Researcher: The target is a DUF4145 domain-containing protein from Vibrio.

Target sequence: MTKKEELSKLEYKMFSQAMRGFHEPEGSIARILTIHLITEAVLEKIIGLILDRHASAVLSVSLSYRQKLELCSKLQFEDGERVLNSSVVGSLKKLNTLRNNLAHKLDHEVTKEELLSVFYVIEPNIPDEVLSSDLEVIVKSYHAHIFPLMFGRKVST

Starting minibinder: MSSGAQIFEINKKLADFSEDVYLKIEKIVKDKDLSSDEKKEKLKELEKKTEKEFEEAFKDYNSEKAKKYLDKVKNFLENVFSSAINEQ

Here is the predicted structure of the unmutated complex.
């Protein structure tokens, strides 16, 4: 069984984990923190799958989000396809920066511009009228967009 | 509507659609009164219904970029259902 096939067999569990947090958060900050936690769990699953018997040793080193993301950005499937698309890696880096600002700055408020900068990496053609949407709508839209980009690989039909 | 605007509108609808699918799958998976085979059967029925609802909900987003993105979403949902069925 290929690593792509093994990853696809985990997609219900990862979807379930992602969606359990989806409807619970109220407010944009809570949803950003939830997205960050869920994407970190996905990065850990990728490491676990790809590194196989070495995964527990690597994960036991207490890697940060950024370190897990950097590792995943260098992983490939057996056919040389990247495990994560570079735009996804770039978006998750900005998400991590945003989350860290929320954790370390007592008065940091999330602006639409900050959130759009995270989203824009994976969807550069978002029209300016999106700024008329509530911040929560933009965050929820990002939540829905990032998962098909991290999952949803076509496997043998 | 521009392709970028279509993507944003798709994602707004997809957020609600995905939550609804999740809750329906969980209701079947966690039902203590269903056997493994009954859960698999109900999940296959739900998948067929979900495919029809997906096509109807997203039929009007016809830009090339939107169609390509929706195909990726469809693959994701197919993988979710296959994975859920195999776990029962």
């Amino acid at each position: 069984m290929t690593k792509k096939e093994e990853l696809s067999k985990l997609e219900y569990k990862m979807f379930s984990q992602a969606m359990r947090g989806f409807h619970e958060p109220e407010g944009s900050i809570a949803r950003i923190l939830t997205i960050h936690l869920i994407t970190e769990a996905v990065l850990e699953k990728i490491i676990g799958l790809i590194l196989d018997r070495h995964a527990s040793a690597v994960l036991s080193v207490s890697l940060s989000y950024r370190q897990k993301l950097e590792l995943c950005s260098k992983l490939q499937f057996e056919d040389g396809e990247r495990v994560l698309n570079s735009s996804v890696v770039g978006s998750l880096k900005k998400l991590n920066t945003l989350r860290n600002n929320l954790a370390h700055k007592l008065d940091h408020e999330v602006t639409k511009e900050e959130l759009l900068s995270v989203f824009y990496v994976i969807e550069p053609n978002i029209p300016d009228e999106v700024l008329s949407s509530d911040l929560e709508v933009i965050v929820k839209s990002y939540h829905a967009h990032i998962f098909p980009l991290m999952f949803g690989r076509k496997v043998s039909t | 509507m521009s392709s970028g605007a279509q993507i944003f509108e798709i994602n707004k609808k997809l957020a609600d659609f995905s939550e609804d699918v999740y809750l329906k799958i969980e209701k079947i998976v966690k039902d203590k009164d269903l056997s493994s085979d009954e859960k698999k059967e109900k999940l296959k029925e739900l998948e067929k219904k979900t495919e029809k609802e997906f096509e109807e909900a997203f039929k009007d987003y016809n830009s090339e970029k939107a169609k390509k993105y929706l195909d990726k979403v469809k693959n994701f949902l197919e993988n979710v259902f296959s994975s859920a069925i195999n776990e029962q």

Modeller: All structures and binding effects discussed here are predicted by computation, not measured.

Researcher: What does K72G, in the binder's third helix, do?

Modeller: It scores below the starting design, which remains our reference. The lysine lies against target P148 and L149, whereas glycine makes no steady contact, and neighbouring binder V73 also loses P148. Losing the side chain probably matters, and glycine tends to destabilize helices too.

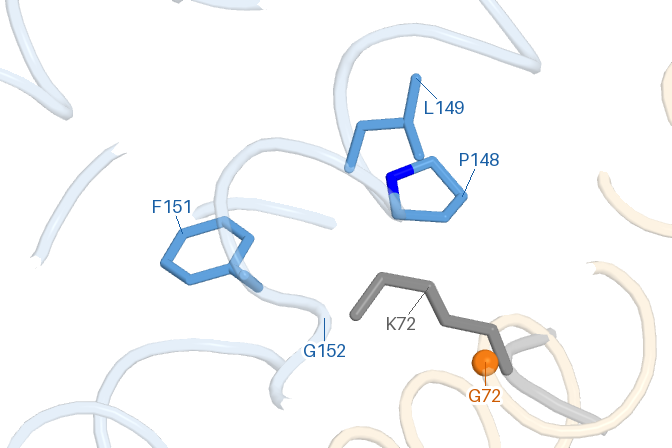
K72G beside target P148, L149 and G152, with the old side chain in gray, the new residue in orange and the target in blue. Here and below, any dashes link polar atoms that lie close in one sampled model; a bond that most other predictions lack is treated as absent in the text.

Researcher: What about N79K/E87W, further along that helix?

Modeller: The pair scores far below the reference. Binder N79 hydrogen-bonds to target E11 and the backbone of R153, while binder E87 rests against target Y12 and K13. The variant cannot be placed reliably on the target, so its contacts are unknown, and neither mutation can be blamed alone.

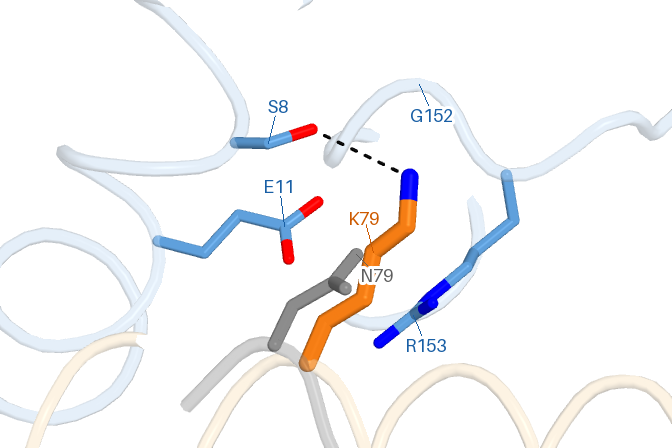
N79K with target S8, E11, G152 and R153.

Researcher: And N86L, near the end of the same helix?

Modeller: This scores above the reference and replaces it. Asparagine only grazes target K9, but leucine settles against it, plausibly because the hydrocarbon stretch of a lysine suits a nonpolar partner. The gain comes even though binder S83 loses its hydrogen bond to the target K9 backbone and its packing with Y12.

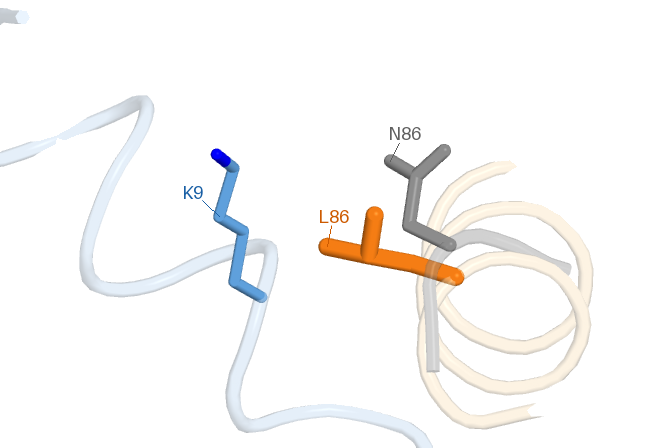
N86L next to target K9.

Researcher: With L86 carried forward, how does F8V in the first helix fare?

Modeller: It scores far below the reference. The phenylalanine reaches target V130, S133 and I138. Valine keeps V130 but otherwise meets I126 and P127, while binder N11 and K12 lose target S141 and V137, respectively. A short, branched side chain seems unable to fill the ring's space.

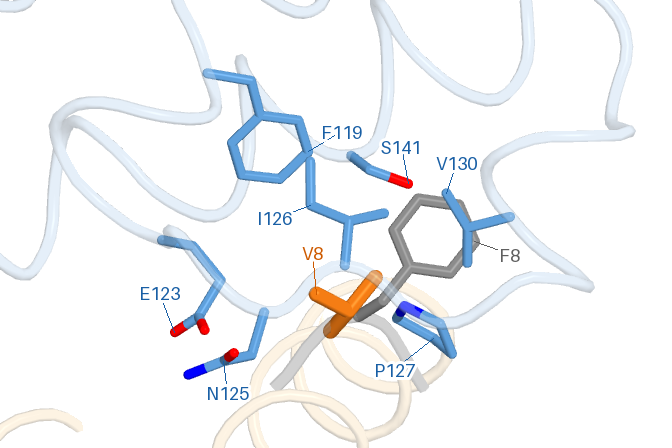
F8V among target F119, I126, P127, V130 and S141.

Researcher: What happens with F8R?

Modeller: That also scores far below the reference, and no dependable binding arrangement emerges. Arginine has length, but it would bring a charge to the largely nonpolar surface around target V130 and I138, which is a likely reason.

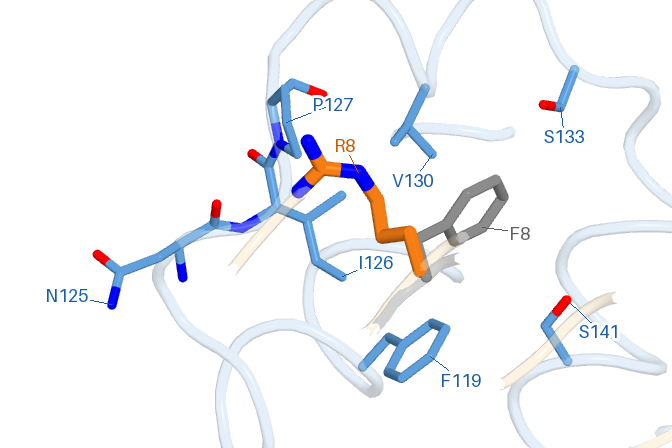
F8R, overlaid on the earlier design's pose, with target F119, V130, S133 and S141.

Researcher: How about L14I, also in the first helix?

Modeller: It scores below the reference. Leucine sits against target A144, which isoleucine hardly reaches. Binder F8 also trades target S133 and I138 for P127. The two side chains are equal in size, so the cost may come from branching closer to the backbone.

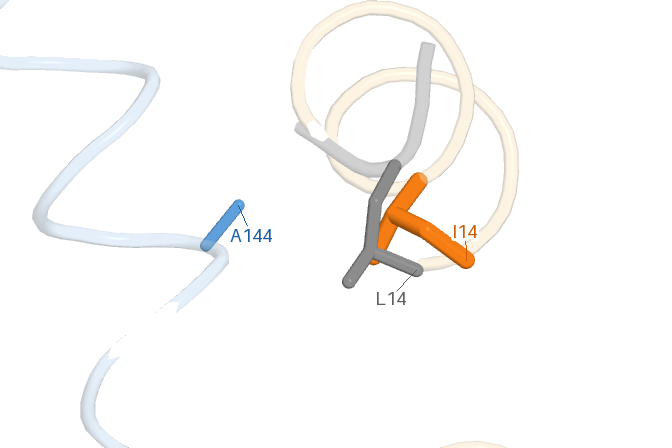
L14I facing target A144.

Researcher: Back in the third helix, what does S83V give?

Modeller: A score far below the reference. The serine fits against target K9 and hydrogen-bonds to the backbone of Y12. Valine is bulkier and has no hydroxyl, which may be a poor match so near the target's main chain, but the variant's placement is too uncertain to show this.

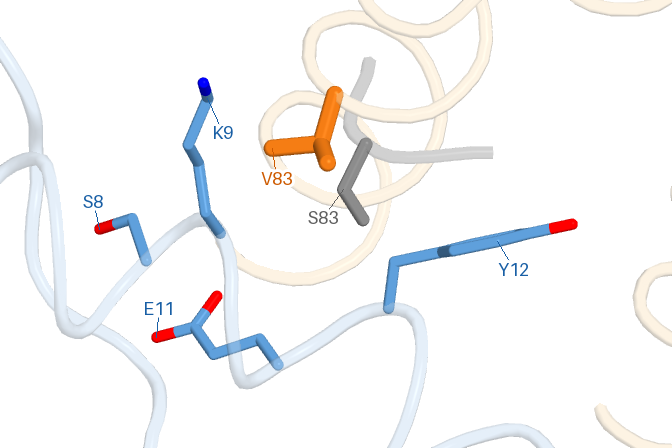
S83V with target S8, K9, E11 and Y12.

Researcher: And K72S?

Modeller: Serine scores below lysine here. The contact with target L149 gives way to glancing touches on P148 and G152, and binder F8 loses target S133 and I138. Together with the glycine trial, this suggests that position 72 needs reach.

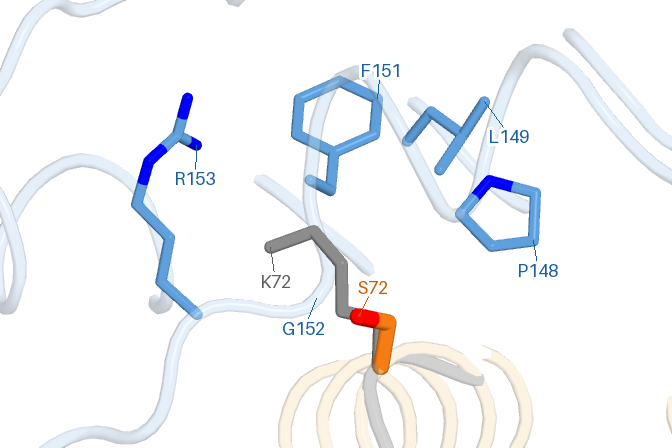
K72S near target P148, L149 and G152.

Researcher: What about K72R?

Modeller: It scores above the reference and is carried forward. Where lysine simply leans on target L149, arginine hydrogen-bonds to the backbones of P148, L149 and F151 and lies against G152. Its guanidinium group probably suits the carbonyl oxygens exposed where the target's helix ends. That appears to outweigh the nearby positive charge of target R153, binder N75's lost hydrogen bond to target G152, and binder F8's lost contacts with target S133 and I138.

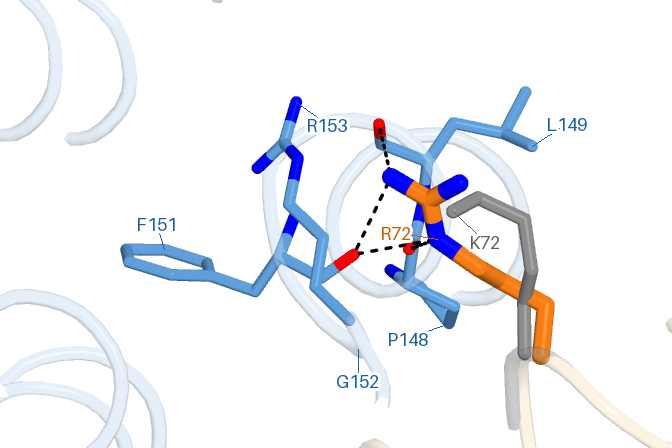
K72R with target P148, L149, F151, G152 and R153.

Researcher: How does S2W/E87S compare with that design?

Modeller: It scores far below. Binder position 2, in a loop, goes from no steady contact to brushing target E123. At position 87, serine loses target K13 and only skims Y12. The salt bridge between binder K65 and target E123 disappears as well. Either mutation, or both, could be responsible.

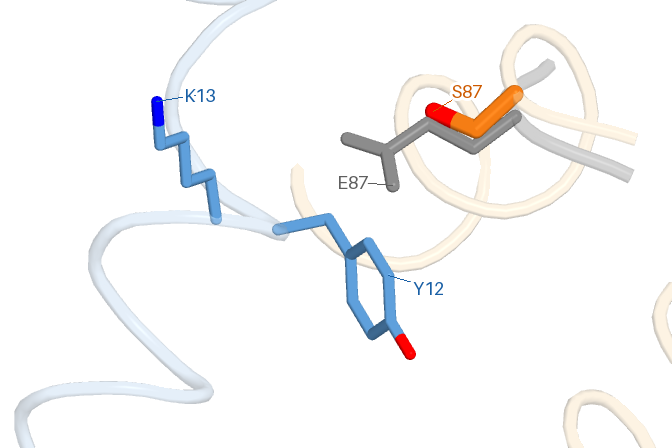
E87S beside target Y12 and K13.

Researcher: What does F8L do?

Modeller: Leucine scores below the reference, in which binder F8 contacts target F119, V130 and S141. Of these it retains only V130, and binder S18 loses target F15. Being nonpolar is apparently not enough without the breadth of the ring.

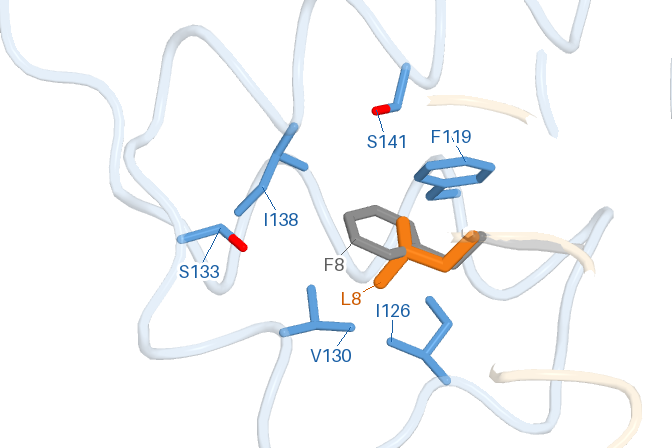
F8L among target F119, V130, S133, I138 and S141.

Researcher: And F8P?

Modeller: That scores far below the reference. Proline meets target E123 and P127 in place of F119, V130 and S141, and binder N11 and K12 again lose their packing with target S141 and V137. Proline also lacks a backbone amide hydrogen, so it may distort the first helix.

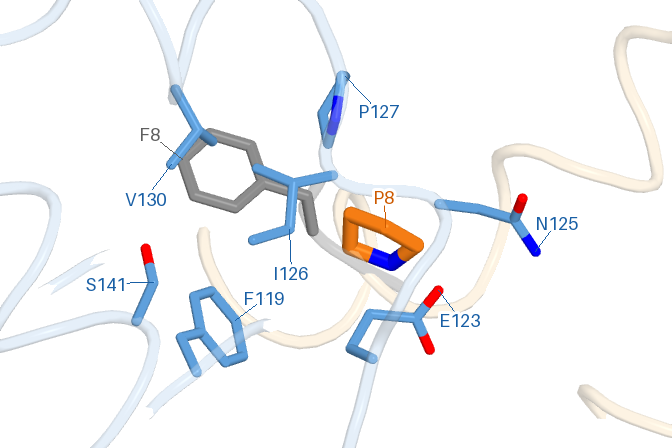
F8P with target F119, E123, P127, V130 and S141.

Researcher: How does S83M fare?

Modeller: It scores far below the reference. Methionine lies against target K9 and Y12 but lacks serine's hydrogen bond to the Y12 backbone. The bonds from binder E26 to target Y12 and from binder R72 to target F151 vanish too. As with valine, the likely problem is a larger, nonpolar group where a small hydroxyl fits.

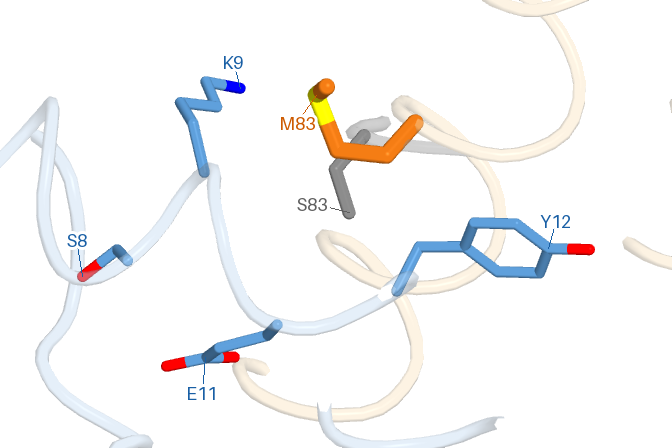
S83M near target S8, K9, E11 and Y12.

Researcher: What about N11S in the first helix?

Modeller: This one scores above the reference and takes its place. Serine preserves the asparagine's contacts with target S141 and H145, including the hydrogen bond to H145, so those do not explain the gain. Elsewhere, binder F8 recovers target S133 and I138, and binder Y69 gains a hydrogen bond to the target H145 backbone. The smaller residue may let its neighbours settle more closely.

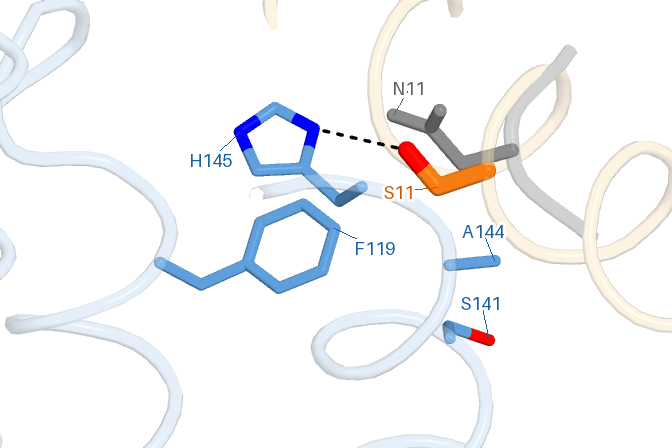
N11S with target F119, S141, A144 and H145.

Researcher: What comes of I7W/R72V, one mutation in each contacting helix?

Modeller: Together they score below the reference. Binder I7 scarcely meets target H145, while tryptophan rests on target F119 and E123. Valine at 72 stays against target P148 and G152 and also touches L149, but gives up arginine's hydrogen bonds to the backbone. That loss may outweigh the added packing, though the trial does not separate the two mutations.

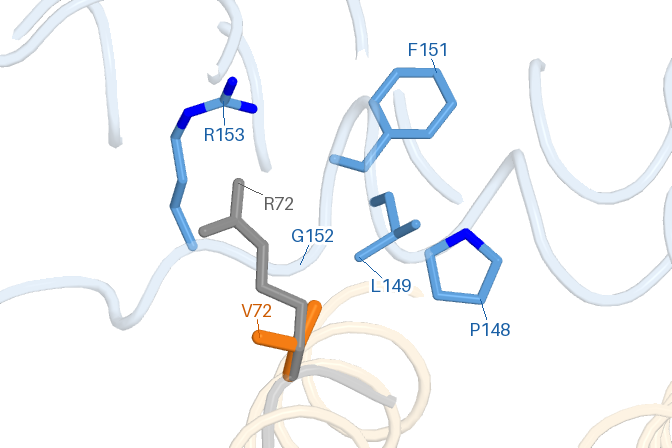
R72V beside target P148, L149, F151 and G152.

Researcher: And A5L/E19W, both in the first helix?

Modeller: The pair scores above the reference, and both mutations are kept. Leucine at 5 holds alanine's contact with target P127 and extends to E129. Tryptophan at 19 forfeits glutamate's hydrogen bonds to target H23 but covers M19 as well as F22 and H23. A broad ring plausibly suits that methionine and aromatic patch, although the credit cannot be assigned to either mutation.

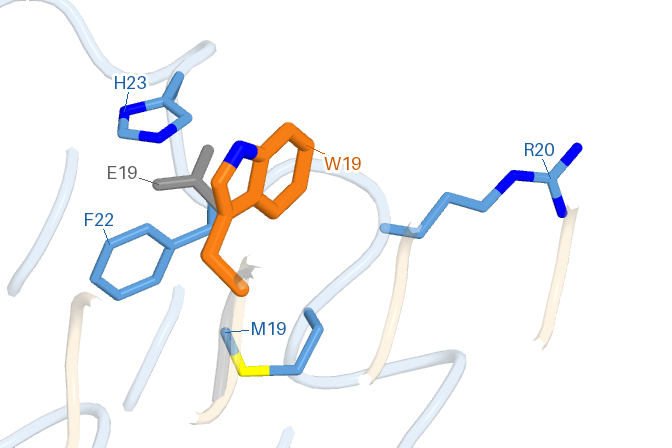
E19W with target M19, R20, F22 and H23.

Researcher: What does E87N do?

Modeller: It scores below the new reference. Glutamate lies along target Y12 and K13, whereas the shorter, neutral asparagine just brushes Y12. Binder N75 also loses its hydrogen bond to target G152. Length, and perhaps negative charge near target K13, seem useful here, which fits the earlier pairs that replaced E87.

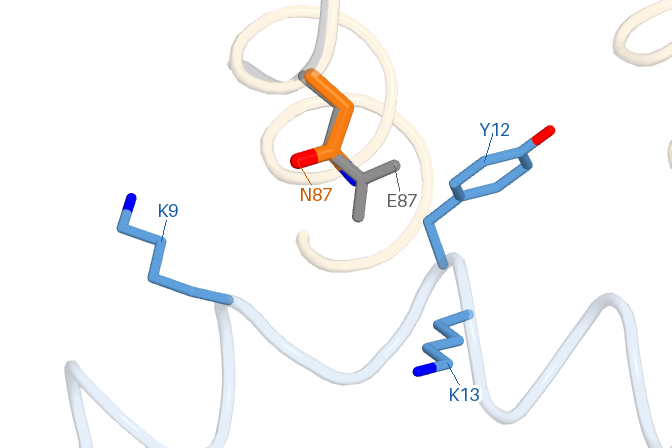
E87N near target K9, Y12 and K13.

Researcher: How does F8V fare in this background?

Modeller: It scores below the reference, by a smaller margin than in its earlier trial. Valine touches target I126 and V130, leaving behind the ring's contacts with F119, S133, I138 and S141, and binder L5 loses target E129. Again it appears too small for the site.

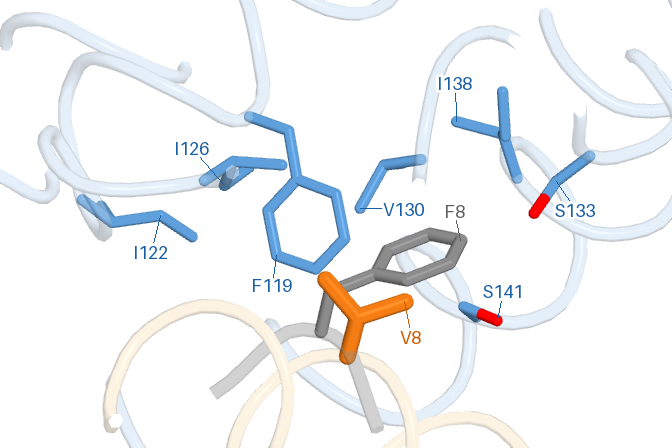
F8V among target F119, I126, V130, S133, I138 and S141.

Researcher: Which design is best overall?

Modeller: The one carrying A5L/N11S/E19W/K72R/N86L. It scores far above the start, and its interface is predicted with confidence.

Final sequence: MSSGLQIFEISKKLADFSWDVYLKIEKIVKDKDLSSDEKKEKLKELEKKTEKEFEEAFKDYNSEKAKKYLDRVKNFLENVFSSAILEQ

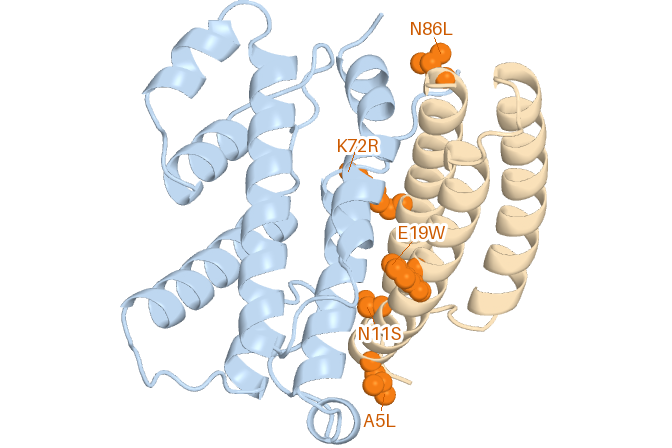
The whole final complex, with the target in pale blue, the binder in pale orange and the side chains that differ from the start as orange spheres.

Researcher: So what does this target want from a binder?

Modeller: The predictions favor an interface carried by the binder's first and third helices. In the first, they prefer phenylalanine at 8 for the surface around target F119, V130 and I138, a small hydrogen-bonding serine at 11 by target H145, and leucine at 14 against target A144. Leucine at 5 and tryptophan at 19 are favored as a pair.

In the third helix, they favor arginine at 72 to bond with the target's backbone, serine at 83 by target Y12, leucine at 86 along target K9, and glutamate at 87 beside target Y12 and K13. Binder Y22, F76 and V80 surround target F15, and binder N79 bonds to target E11 and R153, though no trial isolates their contributions.

The predictions argue against smaller, charged or helix-breaking residues at 8, isoleucine at 14, short side chains at 72 or 87, and larger nonpolar ones at 83.